Tuning a nanobody against a fish death domain

The starting design was a 114-residue nanobody, set against a largely helical face of a death domain-containing protein from Oncorhynchus. All structures here were computed, and the effects on binding, however plausible, are predictions that were not measured.

Target sequence: MDSSMYLYDVPPVLMEKFCKIIDSGDDSLGWRGLAARIVPSWTEVRRAERLEAIGKSPTRELIWSWAQQNKTVGDLVKVLEDMAHGRLLVMS

Starting nanobody: QVQLVESGGGLVQAGGSLRLSCAASGSIILILIMGWYRQAPGKQRELVAAINVLRVTEYADSVKGRFTLSRDNAKNTVYLQMNSLKPEDTAVYYCNVEDVEDYWGQGTQVTVSS

A model of the two together, with the target as the first chain:
């Protein structure tokens, strides 16, 4: 059963650990793979790139923006499983 | 809180196989890493195998090619298939789960006789 916890309710320490894993990943299993599935726009990818360049977590920005759409841990797990299997979800 | 239920340990002849499983339940939010550590008497606990939320795996050099780790996210369960067992694999095997905190199982004994 997928967790129904909203992403904005996830404890900060857990979110930070998660972001470190994704930020360290290769392109398709890193923040770019996440972005391909949860944001549709070139502009948001460019913003994430600028954050990475100044030492900030692109994953944290992507997740926070997505969480504002009331996404849950269950929603995130599904995206992560699709990333692991190389599937591309159509946005929304 | 969090409960880790370990199973699959026991006594086996060298060259044999065992399959360990560990199911996590309770106050789990998002399991980032699951895996197995082992500790033989008089030795430090060492990583055997771990798998993260993206299914990226890490194995100790001494078990590569013989042990296979897999993860079932729907069941919050990790499995360790141990093949071609050797007497030096004898140890207490501990399940480890990283979520908000770092959780450890009680341990299951694996004994490989020559």
């Amino acid at each position: 059963m997928d967790s129904s916890m909203y992403l904005y309710d996830v404890p900060p320490v857990l979110m930070e650990k998660f972001c470190k894993i994704i930020d360290s990943g290769d392109d398709s299993l890193g923040w770019r793979g996440l972005a391909a599935r949860i944001v549709p726009s070139w502009t948001e990818v460019r913003r994430a790139e600028r954050l990475e360049a100044i030492g900030k977590s692109p994953t944290r920005e992507l997740i926070w923006s997505w969480a504002q759409q009331n996404k849950t841990v269950g929603d995130l797990v599904k995206v992560l499983e699709d990333m692991a299997h190389g599937r591309l979800l159509v946005m929304s | 809180q969090v409960q880790l239920v370990e199973s699959g340990g026991g006594l086996v002849q060298a060259g044999g196989s065992l399959r360990l499983s560990c199911a996590a339940s309770g106050s789990i939010i998002l399991i980032l890493i699951m895996g197995w550590y082992r500790q033989a008497p008089g030795k430090q606990r060492e990583l055997v195998a771990a798998i993260n939320v993206l299914r990226v795996t890490e194995y100790a050099d001494s078990v590569k090619g013989r042990f296979t780790l897999s993860r079932d996210n729907a069941k919050n369960t990790v499995y360790l298939q141990m093949n071609s067992l050797k007497p030096e694999d004898t140890a207490v095997y501990y399940c480890n789960v990283e979520d908000v905190e770092d959780y450890w199982g009680q341990g299951t004994q694996v004994t490989v006789s020559s």

Numbering runs sequentially along each chain. In the nanobody's CDR1, I29 lay against target M5, P11 and L14, L30 against F18 and V73, and L32 against L14, K17, F18 and I21. In CDR2, L54 met target I22 and L29, while R55 touched A84 and formed a salt bridge with E81, which also took a hydrogen bond from framework N73. CDR3 engaged target K17 through an E98 salt bridge and the backbone of V100.

Every mutation was in the nanobody, and each variant was built on and compared with the best design so far, called the reference.

The first variant, L30Y/L54F, was predicted to bind far more weakly. Both leucines had rested on hydrophobic target residues, and aromatic rings may have been too bulky to replace them. The variant had no reliable modelled position, so its new contacts are unknown.

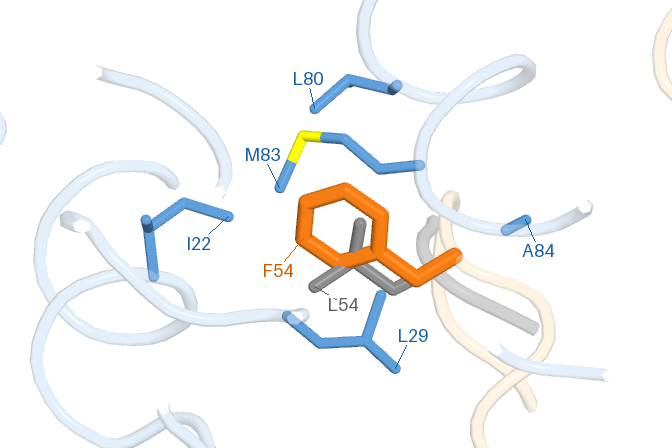
L54F near target I22, L29 and L80, with the old side chain gray, the new one orange and target residues blue. Here and below, any dashes link polar atoms that lie close in one sampled model; the text goes by what most predictions agree on, which may be fewer bonds.

With I29L/L30Q, predicted affinity fell steeply. The first mutation only moved a branch in the side chain, while the second brought a polar amide to a site facing target F18 and V73. Burying that amide could be costly, but no dependable complex emerged to confirm it.

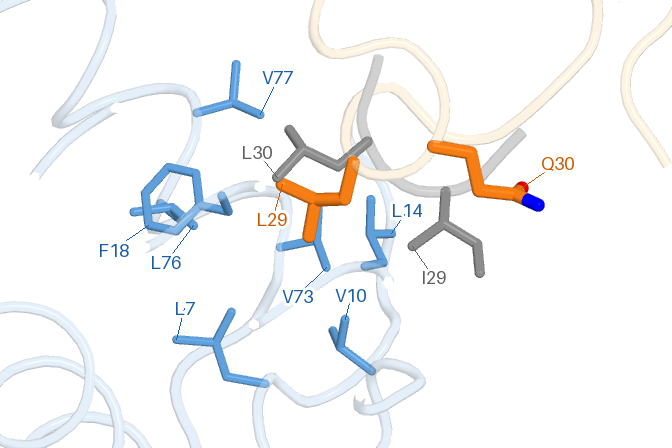
I29L/L30Q laid onto the reference pose, near target L14, F18 and V73.

L32R/N52L also lowered predicted affinity greatly. Arginine put a positive charge where leucine had nestled among target L14, F18 and I21, next to the positive K17. That seems a likelier problem than replacing N52, which had only grazed target I21, though the variant's placement was uncertain.

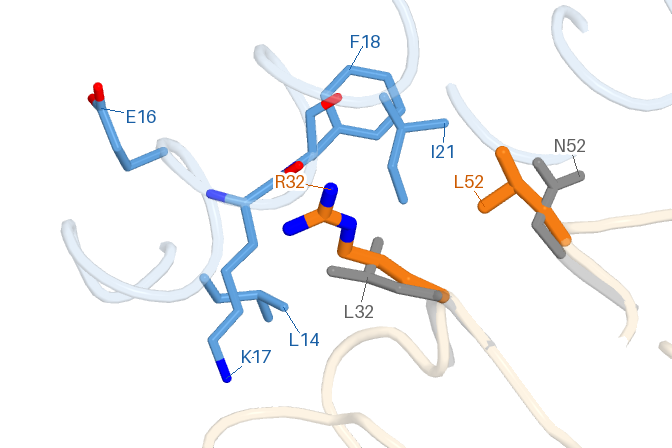
L32R/N52L laid onto the reference pose, near target K17, F18 and I21.

I29K/D99G was expected to bind much more weakly. Lysine brought charge to the nonpolar patch of target M5, P11 and L14, and glycine may have loosened CDR3 where D99 had brushed L14 and K17. Neither idea could be checked against a trustworthy structure.

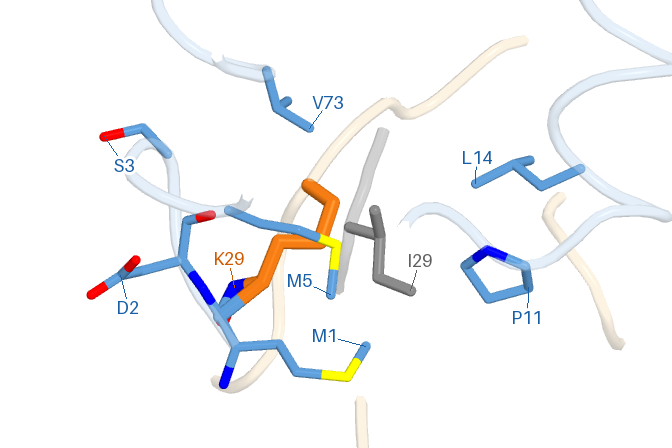
I29K near target M5, P11 and L14.

For L54F/D99W, the result was a large fall in predicted affinity. Rings replaced both the leucine facing target I22 and L29 and an aspartate at the interface's edge. The binding geometry was unresolved, and either mutation could have been responsible.

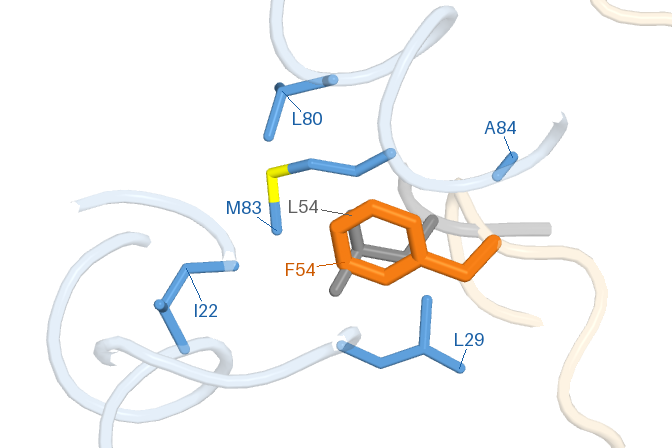
L54F near target I22, L29 and M83.

L54M/E98Y was predicted to bind far more weakly too. Methionine kept position 54 hydrophobic but lengthened it, and tyrosine removed the negative charge that had paired with target K17. Losing that pair is a plausible cause, although the nanobody could not be placed with confidence.

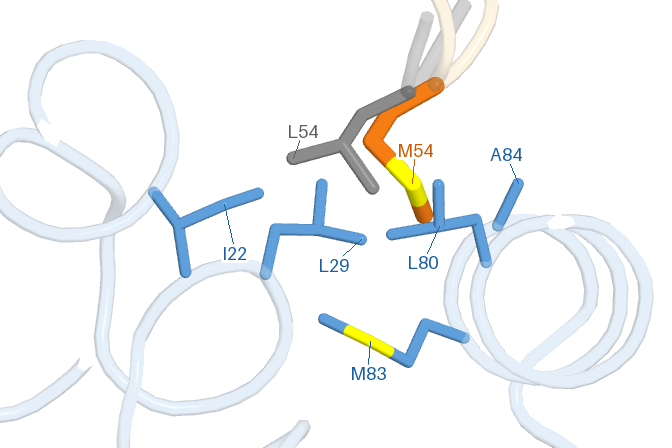
L54M laid onto the reference pose, near target I22, L29 and L80.

Predicted affinity dropped sharply with L32E/V56I. The glutamate still touched target L14, F18 and I21, but lost the contact with K17 instead of forming a salt bridge, and the nanobody's V100 lost its backbone hydrogen bond to K17. I56 made firmer contact with target L29, apparently too little to offset a charge in greasy surroundings.

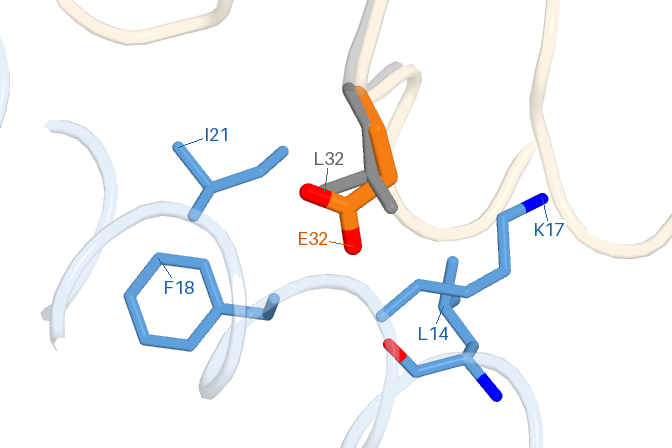
L32E among target L14, K17, F18 and I21.

L30R/D99K made predicted binding much weaker. It placed one positive charge at the hydrophobic site by target F18 and V73, and another near target K17, where repulsion would be likely. No convincing arrangement of the two proteins was found.

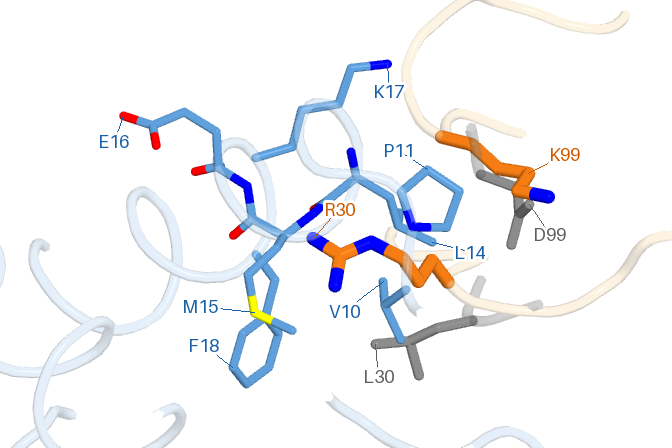
L30R/D99K laid onto the reference pose, near target L14, K17 and F18.

When L30R was paired with L32F, predicted affinity again fell a long way. Both original leucines had touched target F18, so this patch faced a charge and a rigid ring at once. With no credible bound structure, the phenylalanine's own effect remained unclear.

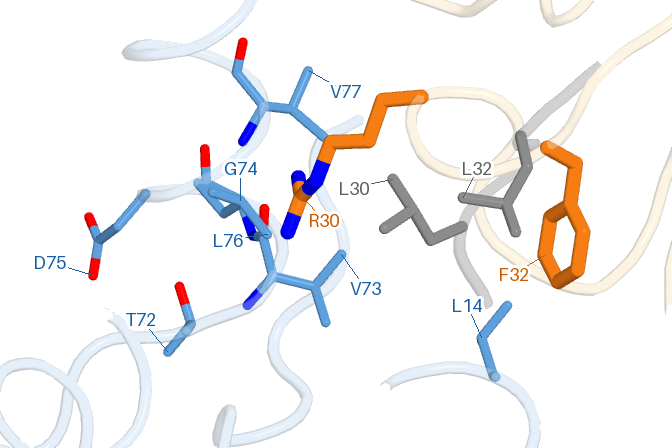
L30R/L32F laid onto the reference pose, near target L14, V73 and V77.

L54Y/R55E was predicted to bind much more weakly. Tyrosine kept the contacts with target I22 and L29, but the nanobody's L30 slipped off target V73. E55 still touched target A84 and lost the salt bridge to E81, where the reversed charge probably turned attraction into repulsion.

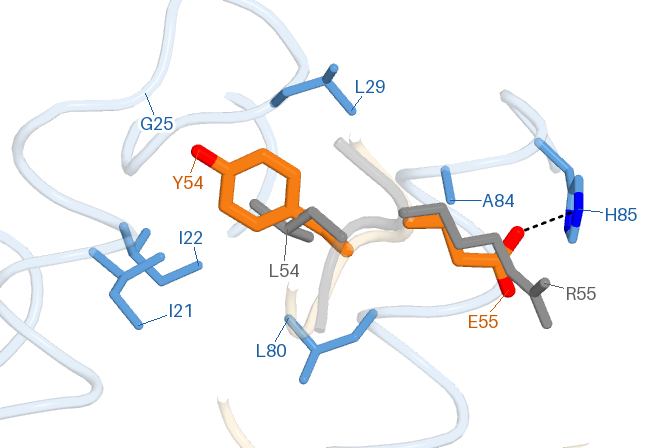
L54Y/R55E near target I22, L29 and A84.

L32M/L54T left predicted affinity about unchanged. Methionine preserved the contacts with target L14, K17, F18 and I21, while the smaller threonine only skimmed I22, L29 and their neighbors. The nanobody's L30 lost target F18 and V73, but its V53 reached F18, its E98 leaned on K17, and its I29 gained a backbone hydrogen bond with D2. These shifts may have cancelled out, and close packing at position 54 looked dispensable.

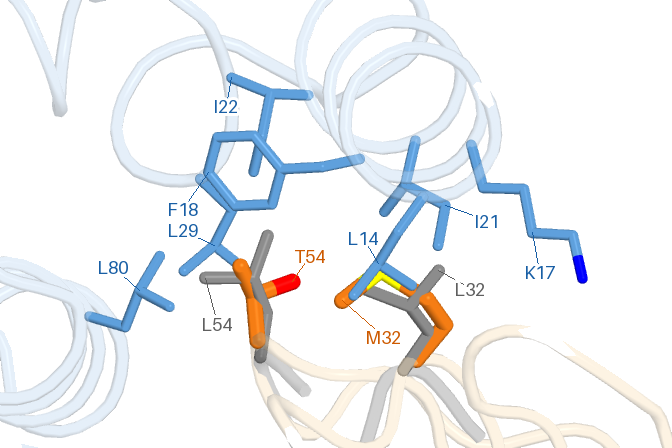
L32M/L54T near target F18, I21, I22 and L29.

A large loss of predicted affinity followed L30V/L54F. Valine may have been too short to span target F18 and V73, but the phenylalanine had already appeared in other weak variants. The modelled complex was too uncertain to separate them.

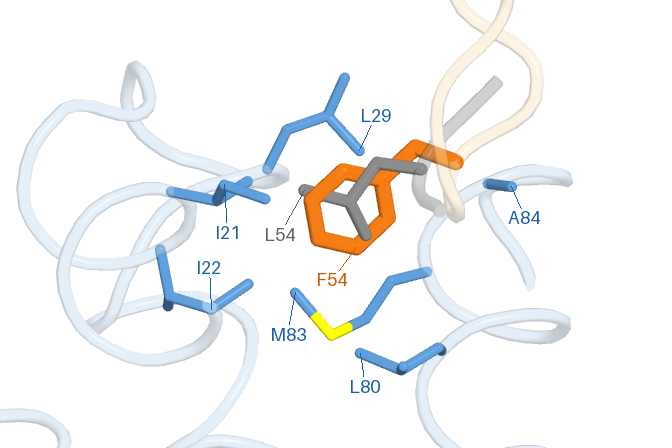
L54F near target I21, I22 and L29.

L30P/R55M was expected to bind far more weakly. Proline shortened the side chain facing target F18 and V73 and constrained the backbone, while methionine could not keep the salt bridge with target E81. Where the nanobody would then sit was unclear.

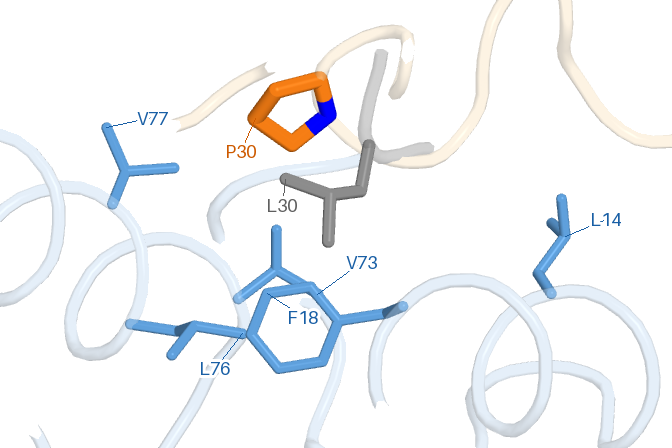
L30P near target L14, F18 and V73.

With N52V/R55Y, predicted affinity held roughly steady. Valine settled against target I21. Tyrosine gave up the E81 salt bridge but kept A84, lay against target L29, and made hydrogen bonds involving the L29 backbone and target R87. The nanobody's L54 lost target I22, while its V53 gained F18 and I21 and its I28 bonded to the M1 backbone. The salt bridge thus seemed replaceable when other contacts compensated.

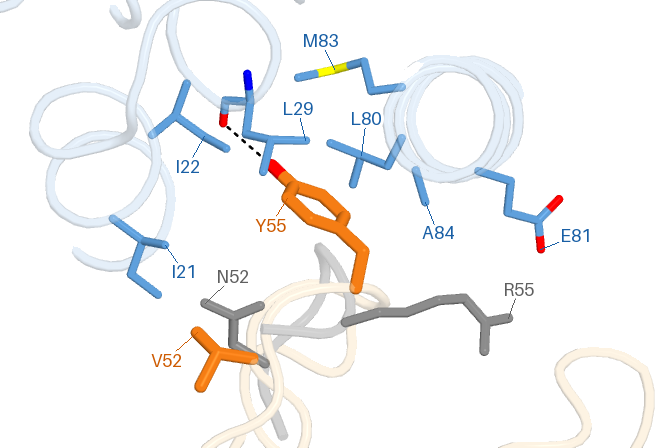
N52V/R55Y near target I21, L29, E81 and A84.

L54W/E98T sent predicted affinity far down. Tryptophan spread over target I21, I22, L29, L80 and M83, and new backbone hydrogen bonds formed to D2 and K17. However, T98 hardly reached K17, and the nanobody's L30 and R55 lost target F18 and A84, respectively. The extra surface apparently could not repay the lost salt bridge and disturbed packing.

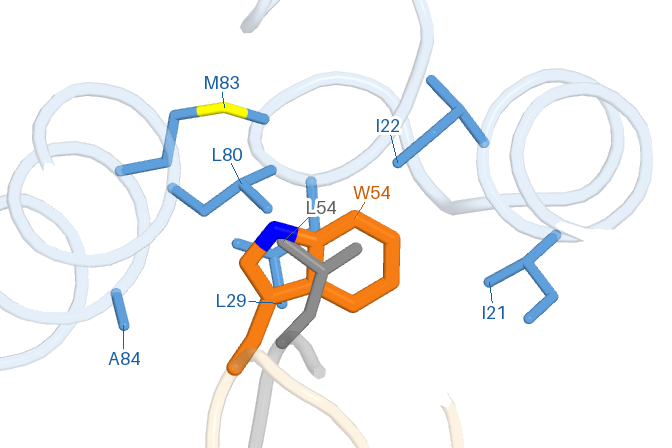
L54W against target I21, I22, L29, L80 and M83.

L30M/V53I was predicted to bind more tightly, and became the reference. Methionine kept target F18 and V73 and added L14, while isoleucine turned a glancing contact with target L80 into a solid one. The nanobody's I29 and D99 gained backbone hydrogen bonds to target D2 and K17, and its N73 met M1. Both side chains plausibly filled spare hydrophobic space, though their shares of the gain are unknown.

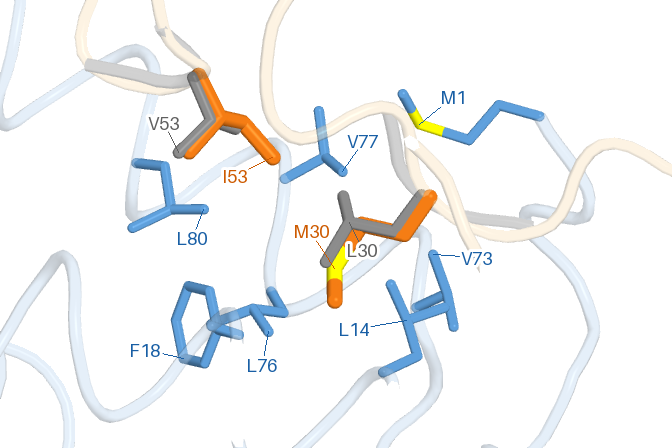
L30M/V53I near target L14, F18, V73 and L80.

On this new reference, M30Y/E98Q caused a steep fall in predicted affinity. Tyrosine left target L14, F18 and V73 for M1, V77 and L80, suggesting that the ring did not fit methionine's site. Glutamine, similar to glutamate in shape but uncharged, lost the K17 salt bridge and found no stable partner. The backbone bond between nanobody I28 and target D2 also disappeared.

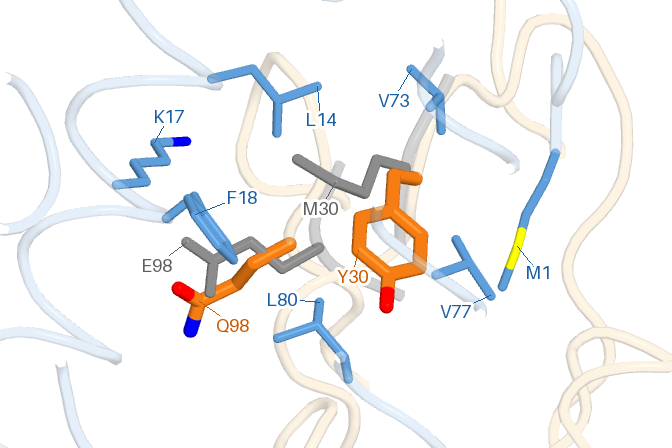
M30Y/E98Q near target M1, K17, V77 and L80.

Predicted affinity rose with L32I/L54V, which was carried forward as the reference. I32 kept target K17, F18 and I21 but released L14. Leucine 54 had by now been touching target I22, L29, L80 and M83, and valine retained only L80. Meanwhile the nanobody's N52 closed on target I21 and its I53 on F18, so the more compact side chains may have let their neighbors sit better.

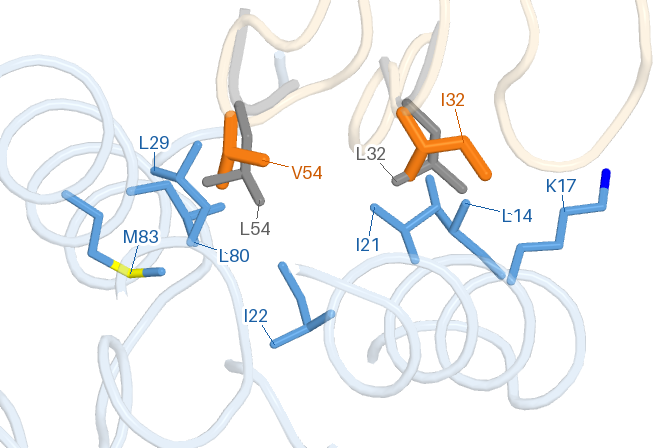
L32I/L54V near target K17, I21 and L80.

I31P/R55H was predicted to bind more tightly still, and both mutations were kept. Proline rested on target M1, which isoleucine had scarcely touched, and framework N76 also came against M1. Histidine traded the E81 salt bridge for a hydrogen bond and close contact with that residue, while keeping target A84. Proline may also have steadied CDR1, but neither mutation was tested alone.

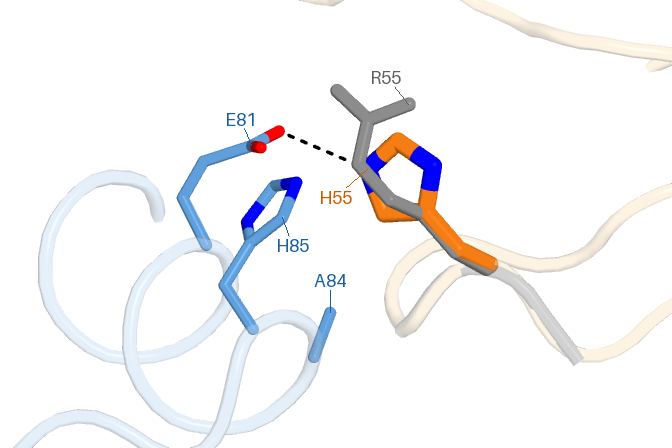
R55H beside target E81, A84 and H85.

That variant was the best overall, carrying L30M/I31P/L32I/V53I/L54V/R55H, and was predicted to bind far more tightly than the start, with a confidently modelled interface.

Final nanobody: QVQLVESGGGLVQAGGSLRLSCAASGSIIMPIIMGWYRQAPGKQRELVAAINIVHVTEYADSVKGRFTLSRDNAKNTVYLQMNSLKPEDTAVYYCNVEDVEDYWGQGTQVTVSS

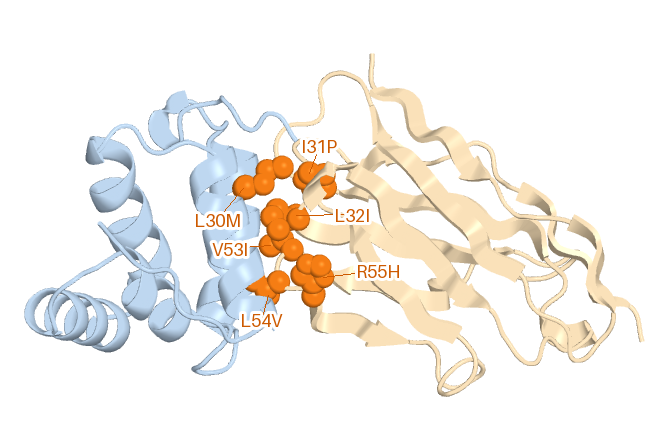
The final complex, with the target pale blue, the nanobody pale orange and side chains that differ from the start as orange spheres.

The predictions favor a binder that covers this target's hydrophobic face with well-fitted aliphatic side chains. In CDR1, that means isoleucine at 29 against target M5, P11 and L14, methionine at 30 against L14, F18 and V73, and isoleucine at 32 against F18 and I21. In CDR2, it means isoleucine at 53 against target F18 and L80, with a small residue such as valine at 54.

Around that core, they favor glutamate at 98 and the CDR3 backbone holding target K17, and hydrogen bond partners for target E81, here H55 and N73. The target's N-terminus offers further grip, with M1 against binder P31 and D2 bonded to the CDR1 backbone.

The changes to avoid, bearing in mind that all were tested in pairs, are charge at 29, 30 or 32, aromatic rings at 30, 32 or 54, a negative charge at 55, and replacing either E98 or D99. Fit appeared to matter more than size, since a side chain that touched more of the target did not reliably raise predicted affinity.